Student: The target is an archaeal protein containing an intracellular proteinase inhibitor BsuPI domain, and the site is a patch of strands and neighbouring loops.

The target sequence is: MSLEATLDASVDGAVEFEFRVRNTGDGPVELQFRSGKVADIAVLDDGEEVWRWSAGRMFTQALQSRTLAPGESVSHQFTWDDPQSGTYTARGTLEADKDAQATTTVTV

The starting nanobody is: EVQLVESGGGLVQPGRSLTLSCAASGFTVSDYVLSWYRQAPGKQRELVAVIYLLNVYYADSVKGRFTISRDNAKNSIYLQMNSLRPEDTALYYCAAHKPGVTEEYWGQGTQVTVSS

Predicted complex (target, then binder):
Amino acid sequence: MSLEATLDASVDGAVEFEFRVRNTGDGPVELQFRSGKVADIAVLDDGEEVWRWSAGRMFTQALQSRTLAPGESVSHQFTWDDPQSGTYTARGTLEADKDAQATTTVTV
Amino acid sequence: EVQLVESGGGLVQPGRSLTLSCAASGFTVSDYVLSWYRQAPGKQRELVAVIYLLNVYYADSVKGRFTISRDNAKNSIYLQMNSLRPEDTALYYCAAHKPGVTEEYWGQGTQVTVSS
Repeated sequence: MSLEATLDASVDGAVEFEFRVRNTGDGPVELQFRSGKVADIAVLDDGEEVWRWSAGRMFTQALQSRTLAPGESVSHQFTWDDPQSGTYTARGTLEADKDAQATTTVTV
Repeated sequence: EVQLVESGGGLVQPGRSLTLSCAASGFTVSDYVLSWYRQAPGKQRELVAVIYLLNVYYADSVKGRFTISRDNAKNSIYLQMNSLRPEDTALYYCAAHKPGVTEEYWGQGTQVTVSS
């Protein structure tokens, strides 16, 4: 199984994240999700979580699945609206039955 | 409006060949994930083949006998089916989705029946 994740961040007042997962294998990969929460972003200041996209959000509790063809990517976009100035580590995670995560440094 | 229209199904004897065609409109096939599925009576729909960019995948049951292809100039997808067996009898569907997008488009299907 060959899932590769990337996380990109761009800052223009707010921080815009793009979390991407690519199937680098030669066969389809089935992803199963326990809810409408398919991915999430956490922002860390020296290892301490200071923001999480899913905090305070509600998700459907319906199971869902997605199949990624070989070479296919899926992406999700997230916004951090009122970031305090600083340098942080952001972590994106796939919220499926298969693991994929990525980090990036963001300076506000 | 997006449409996928399959054709080329029919009744054939075991060991013979068929070519299924799927004409696409409303989108350009070249950058989409393109698939053939089949569903036999009383069974779950199963993936037969996928083509996306340079990647091709076949289910084990058809590998070596079936070939998926794409003709970008005709905006069409094909399934060449050789050495047909009775167990290949099914309603065959063409499907397509934009990479990374959950919405999938389906044709209405074309029947393939393999019997003596």

How do they meet?

Tutor: These binders have not been made or tested, so every structure and binding effect is a prediction. The nanobody's CDR2 loop lies against target Gly27, Pro28 and Pro70 to Glu72, while CDR3 reaches target Arg66, Glu72 and Ser73. Numbering is sequential along each chain, with no antibody scheme. Each design is compared with the parent sequence, meaning the best so far.

Student: The first design combines V33Y and P99H. Binder Val33 in CDR1 rests on target Ala69 and Glu72, and binder Pro99 in CDR3 grazes target Glu72 and Ser73. What happens?

Tutor: It ranks far worse, with no reliable binding pose. Tyrosine may be too large for valine's space, or losing proline may loosen CDR3, but the two effects cannot be separated.

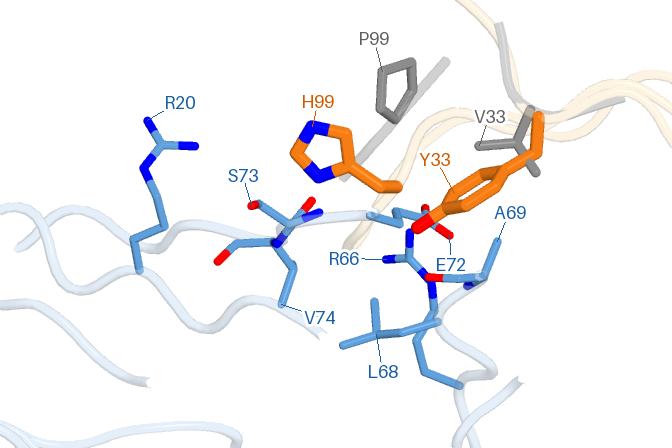
V33Y and P99H are overlaid on the parent pose near target Ala69, Glu72 and Ser73, with old side chains gray, new ones orange and target residues blue. The close-ups each come from a single predicted structure, whose polar contacts are dashed; the description keeps to bonds found in a majority of the models.

Student: What about T102D? Binder Thr102, in CDR3, only brushes target Arg66.

Tutor: Predicted binding is weaker. An aspartate near an arginine sounds attractive, but the binder's placement becomes uncertain, and the contacts do not explain why.

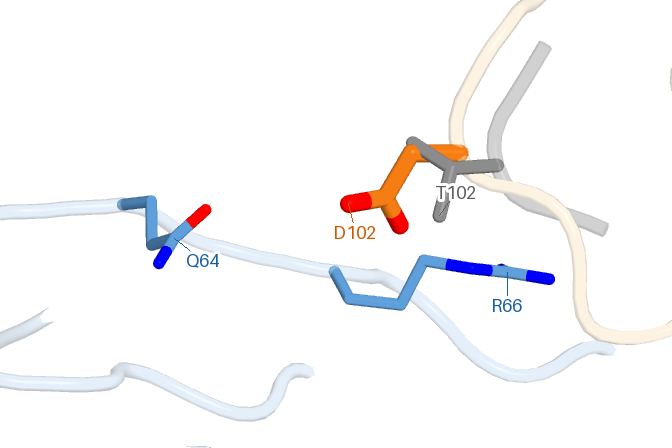
T102D is shown with target Gln64 and Arg66.

Student: Binder Gly100, also in CDR3, uses its backbone to hydrogen-bond with target Glu72 and the backbone of Ser73. How does G100R fare?

Tutor: It comes out far behind in the prediction and lacks a dependable pose. Backbone pairing brings two chains close together, which probably leaves little room for an arginine side chain.

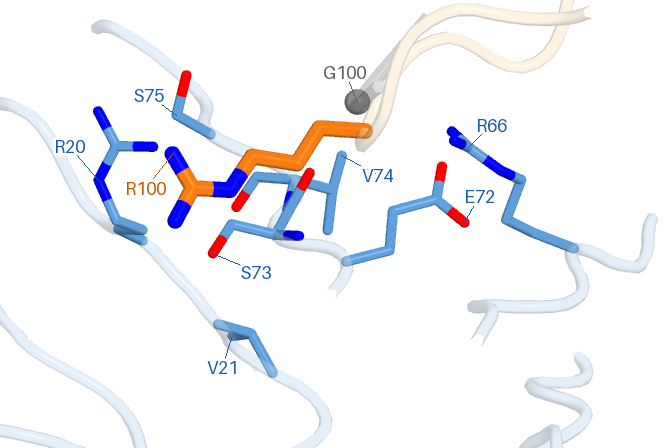
G100R is overlaid on the parent pose beside target Glu72, Ser73 and Val74.

Student: T102E puts glutamate in place of the binder threonine that lightly touches target Arg66. What is the result?

Tutor: The design ranks worse, and no clear binding arrangement emerges. Glutamate reaches farther than aspartate, yet neither helps, so a negative charge here seems insufficient in this parent sequence.

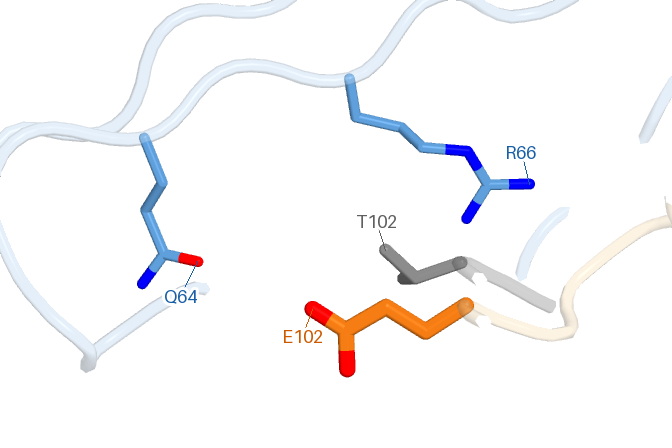
T102E is overlaid on the parent pose near target Gln64 and Arg66.

Student: And T102Y, replacing that same threonine at the edge of target Arg66 with an aromatic residue?

Tutor: That is predicted to weaken binding. Tyrosine can stack against arginine, but no trustworthy pose supports that here. Perhaps the small, branched threonine suits the loop's shape in this parent sequence.

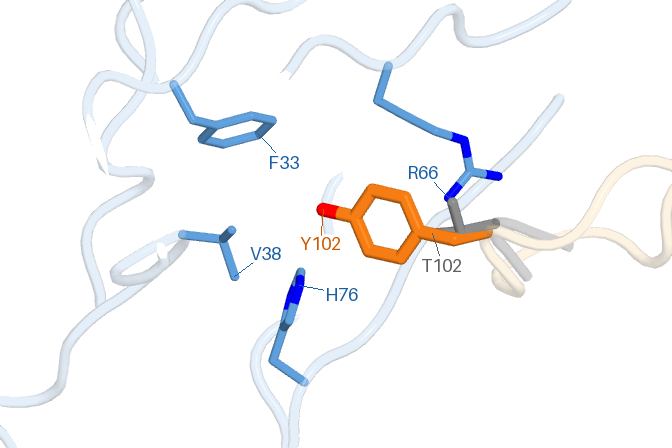
T102Y is overlaid on the parent pose with target Phe33, Val38, Arg66 and His76.

Student: In CDR2, binder Asn55 sits against target Pro70 and hydrogen-bonds to its backbone. What does N55H do?

Tutor: Predicted binding is stronger, and N55H joins the parent sequence. His55 loses the hydrogen bond but lies against both Pro70 and Gly71 of the target. Its flat, polar ring may cover this turn better while remaining compatible with the exposed backbone.

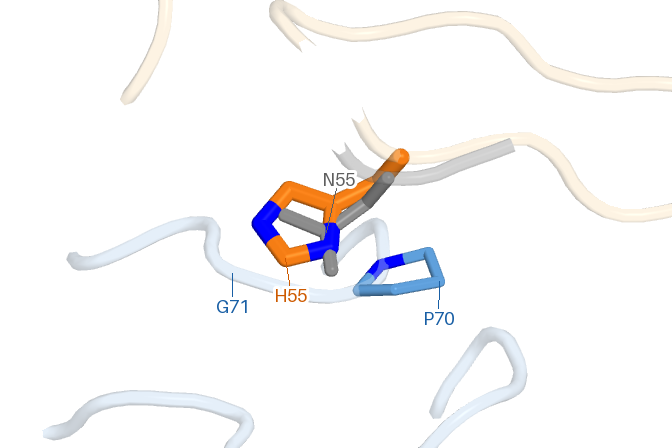
N55H is shown beside target Pro70 and Gly71.

Student: Binder Tyr57, in CDR2, leans on target Gly27 and Pro28. How does Y57D compare?

Tutor: It ranks far worse, and the binder cannot be placed with confidence. Aromatic rings fit well against proline, whereas aspartate probably gives up that surface and brings a charge that is costly to bury.

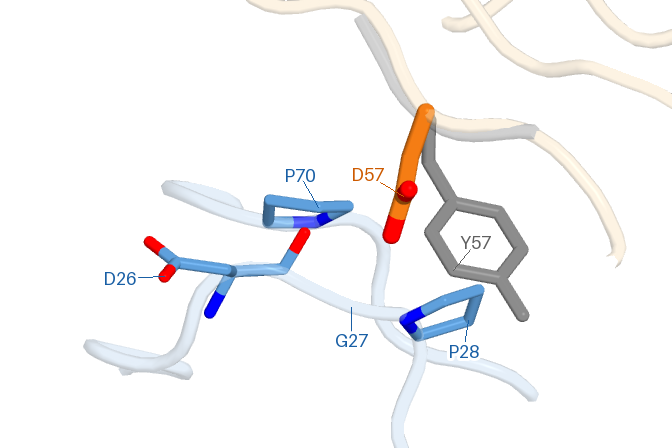
Y57D is overlaid on the parent pose near target Asp26, Gly27 and Pro28.

Student: What about G100Y, at the binder glycine whose backbone bonds to target Glu72 and Ser73?

Tutor: Predicted binding is much weaker, with no convincing pose. An aromatic ring fares as poorly as arginine, suggesting a problem with space or backbone shape more than charge.

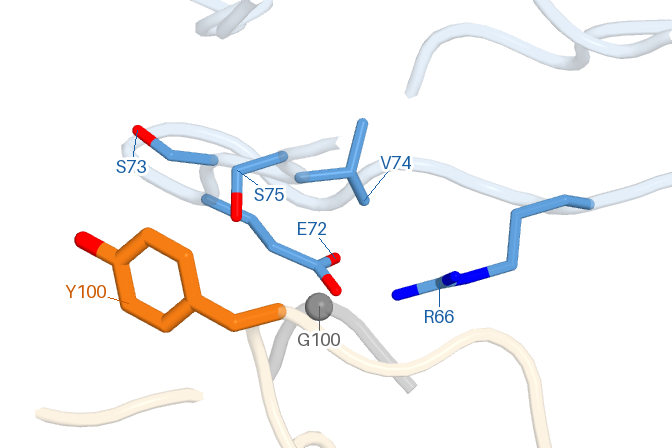
G100Y is shown with target Arg66, Glu72 and Ser73.

Student: Binder His55 now covers target Pro70 and Gly71. What happens with H55F?

Tutor: The design falls far behind in the prediction, and its docking is uncertain. Phenylalanine keeps a flat ring but is larger and lacks histidine's nitrogens, so polarity or precise fit may matter at this turn.

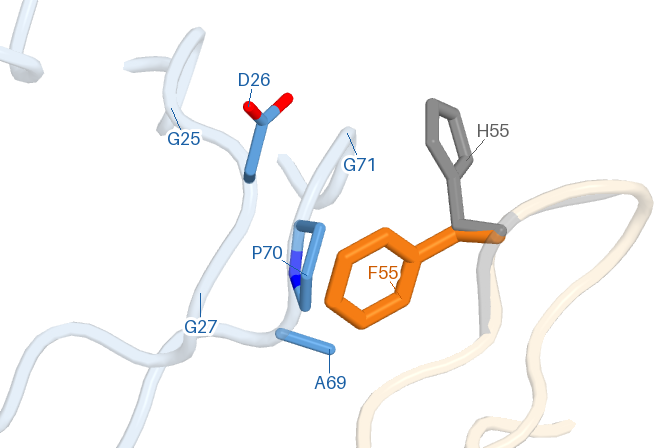
H55F is overlaid on the parent pose near target Ala69, Pro70 and Gly71.

Student: Y57A trims the binder tyrosine on target Gly27 and Pro28 down to a methyl group. How does it rank?

Tutor: Far worse, without a well-defined pose. Alanine adds no charge, so the likeliest cause shared with Y57D is the loss of tyrosine's broad contact with the target loop.

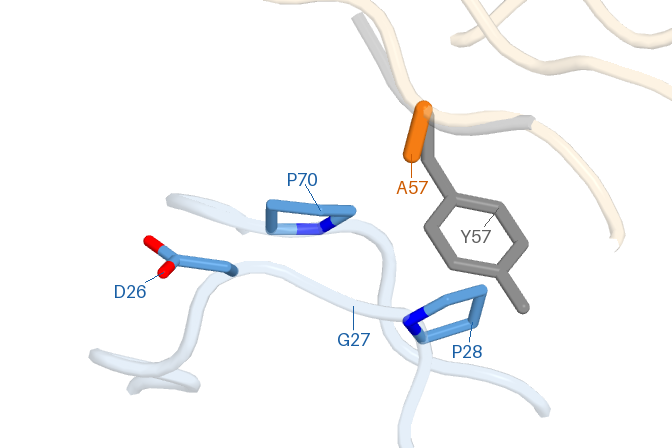
Y57A is overlaid on the parent pose beside target Gly27 and Pro28.

Student: And H55L, exchanging the binder histidine against target Pro70 and Gly71 for leucine?

Tutor: It is predicted to weaken binding greatly, leaving no reliable contacts to inspect. Both nonpolar replacements do badly, while asparagine and histidine each support a pose. That points toward a need for a polar side chain here.

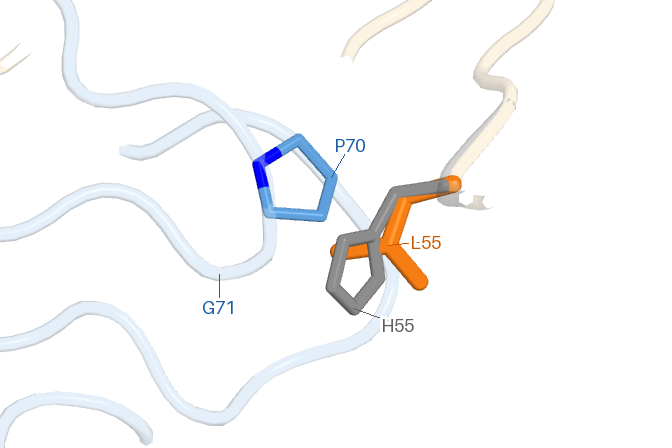
H55L is overlaid on the parent pose beside target Pro70 and Gly71.

Student: Binder His97, in CDR3, presses against target Glu72 and hydrogen-bonds to it. What does H97F do?

Tutor: It comes out far behind in the prediction, with the binder's position unresolved. Phenylalanine's side chain cannot donate that hydrogen bond, so it would probably leave the glutamate's charge facing a nonpolar ring.

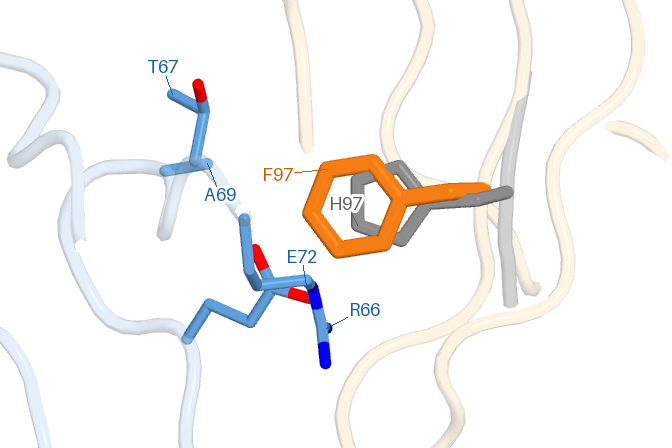
H97F is overlaid on the parent pose near target Thr67, Ala69 and Glu72.

Student: G100M adds a flexible side chain where the binder backbone meets target Glu72 and Ser73. What follows?

Tutor: Predicted binding is far weaker, and the pose is again uncertain. Charged, aromatic and flexible nonpolar replacements all lose, probably because glycine permits a close approach or an unusual backbone bend. All three are large, however, so they say little about small residues.

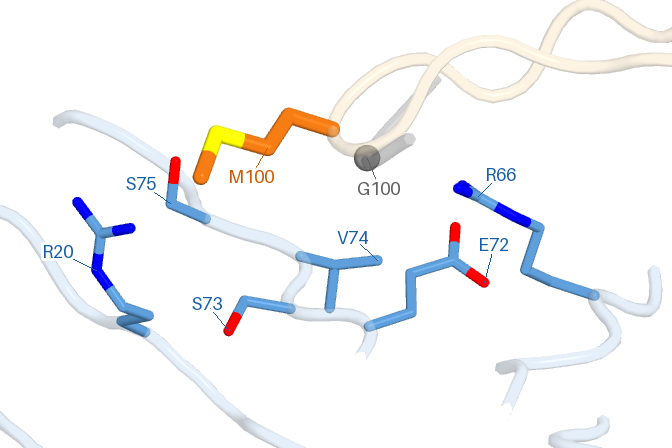
G100M is shown with target Glu72, Ser73 and Val74.

Student: Binder Leu54, in CDR2, has no consistent contact with the target. How does L54D fare?

Tutor: It ranks better, so the parent sequence now carries L54D and N55H. Asp54 makes no lasting target contact either, so contacts do not explain the gain. Aspartate might suit a solvent-facing position or influence the shape of CDR2.

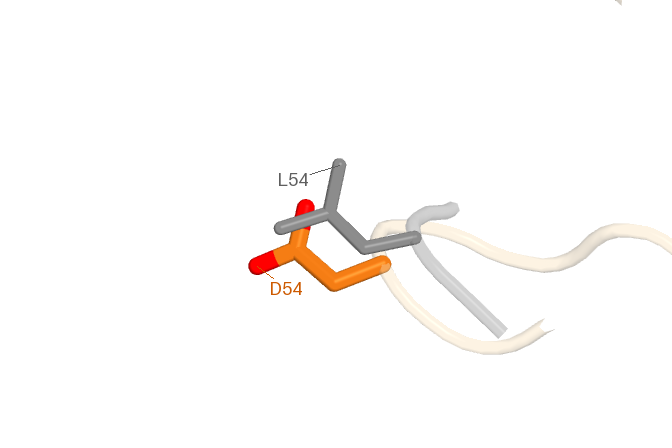
L54D is shown with no target residue close enough to draw.

Student: What about T102D together with E104Y in CDR3? In the current parent sequence, binder Thr102 hydrogen-bonds to target Arg66, while binder Glu104 has no regular target partner.

Tutor: The pair is predicted to strengthen binding, and both mutations are kept. Asp102 lies against target Arg66 and forms a salt bridge with it, while Tyr104 just grazes target Thr67. The salt bridge may help, but T102D alone ranks worse in the starting sequence. The difference could come from E104Y or the changed CDR2, so neither mutation earns the credit alone.

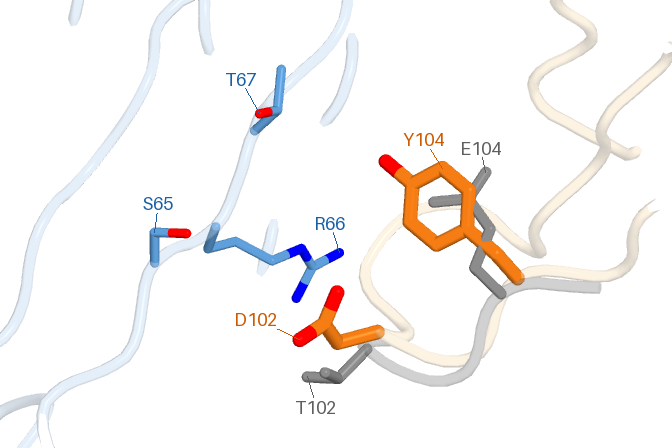
T102D and E104Y are shown with target Ser65, Arg66 and Thr67.

Student: H97N replaces the binder histidine that touches and hydrogen-bonds to target Glu72 with a smaller polar residue. What is the outcome?

Tutor: The design ranks far worse. Asn97 still hydrogen-bonds to target Glu72 but loses the packing against it. Taken with H97F, this suggests that the position needs both the ring's surface and its hydrogen bond.

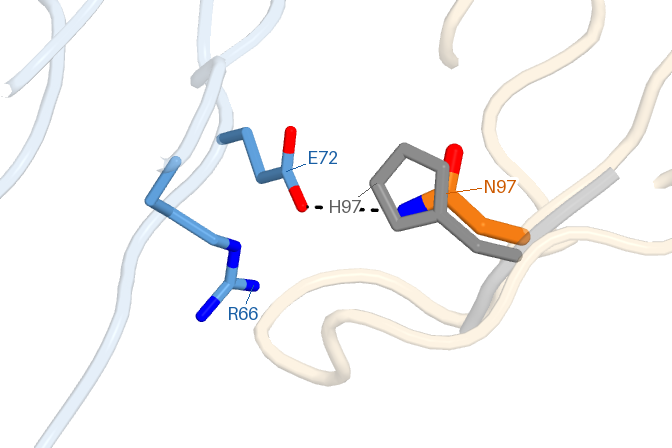
H97N is shown with target Arg66 and Glu72.

Student: Which design is best overall?

Tutor: The one carrying L54D, N55H, T102D and E104Y. It ranks far better than the start, and its interface is predicted with moderate confidence.

Its sequence is: EVQLVESGGGLVQPGRSLTLSCAASGFTVSDYVLSWYRQAPGKQRELVAVIYLDHVYYADSVKGRFTISRDNAKNSIYLQMNSLRPEDTALYYCAAHKPGVDEYYWGQGTQVTVSS

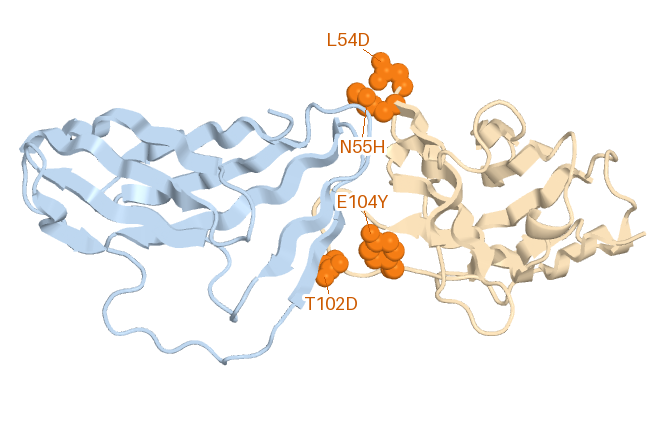
The whole final complex has the target in pale blue and the binder in pale orange, with side chains that differ from the start as orange spheres.

Student: So what does this target want from a binder?

Tutor: The predictions favor a close fit around target Glu72. Binder Val33 and Tyr52 rest against it, His97 supplies a ring and a hydrogen bond, and Gly100 bonds through its backbone to target Arg66, Glu72 and Ser73. At the target's prolines, they favor flat side chains: binder Tyr57, alongside framework Leu47, on Pro28, and the polar His55 on Pro70. They also favor binder Asp54, for unclear reasons, and Asp102 facing target Arg66 when Tyr104 and the CDR2 mutations accompany it.

On the binder, the predictions argue against bulky residues at 100, nonpolar ones at 55, removing the ring at 57, and keeping only one of histidine's two roles at 97. The V33Y and P99H pair is also disfavored, as are aspartate, glutamate and tyrosine at 102 in the otherwise unchanged starting sequence.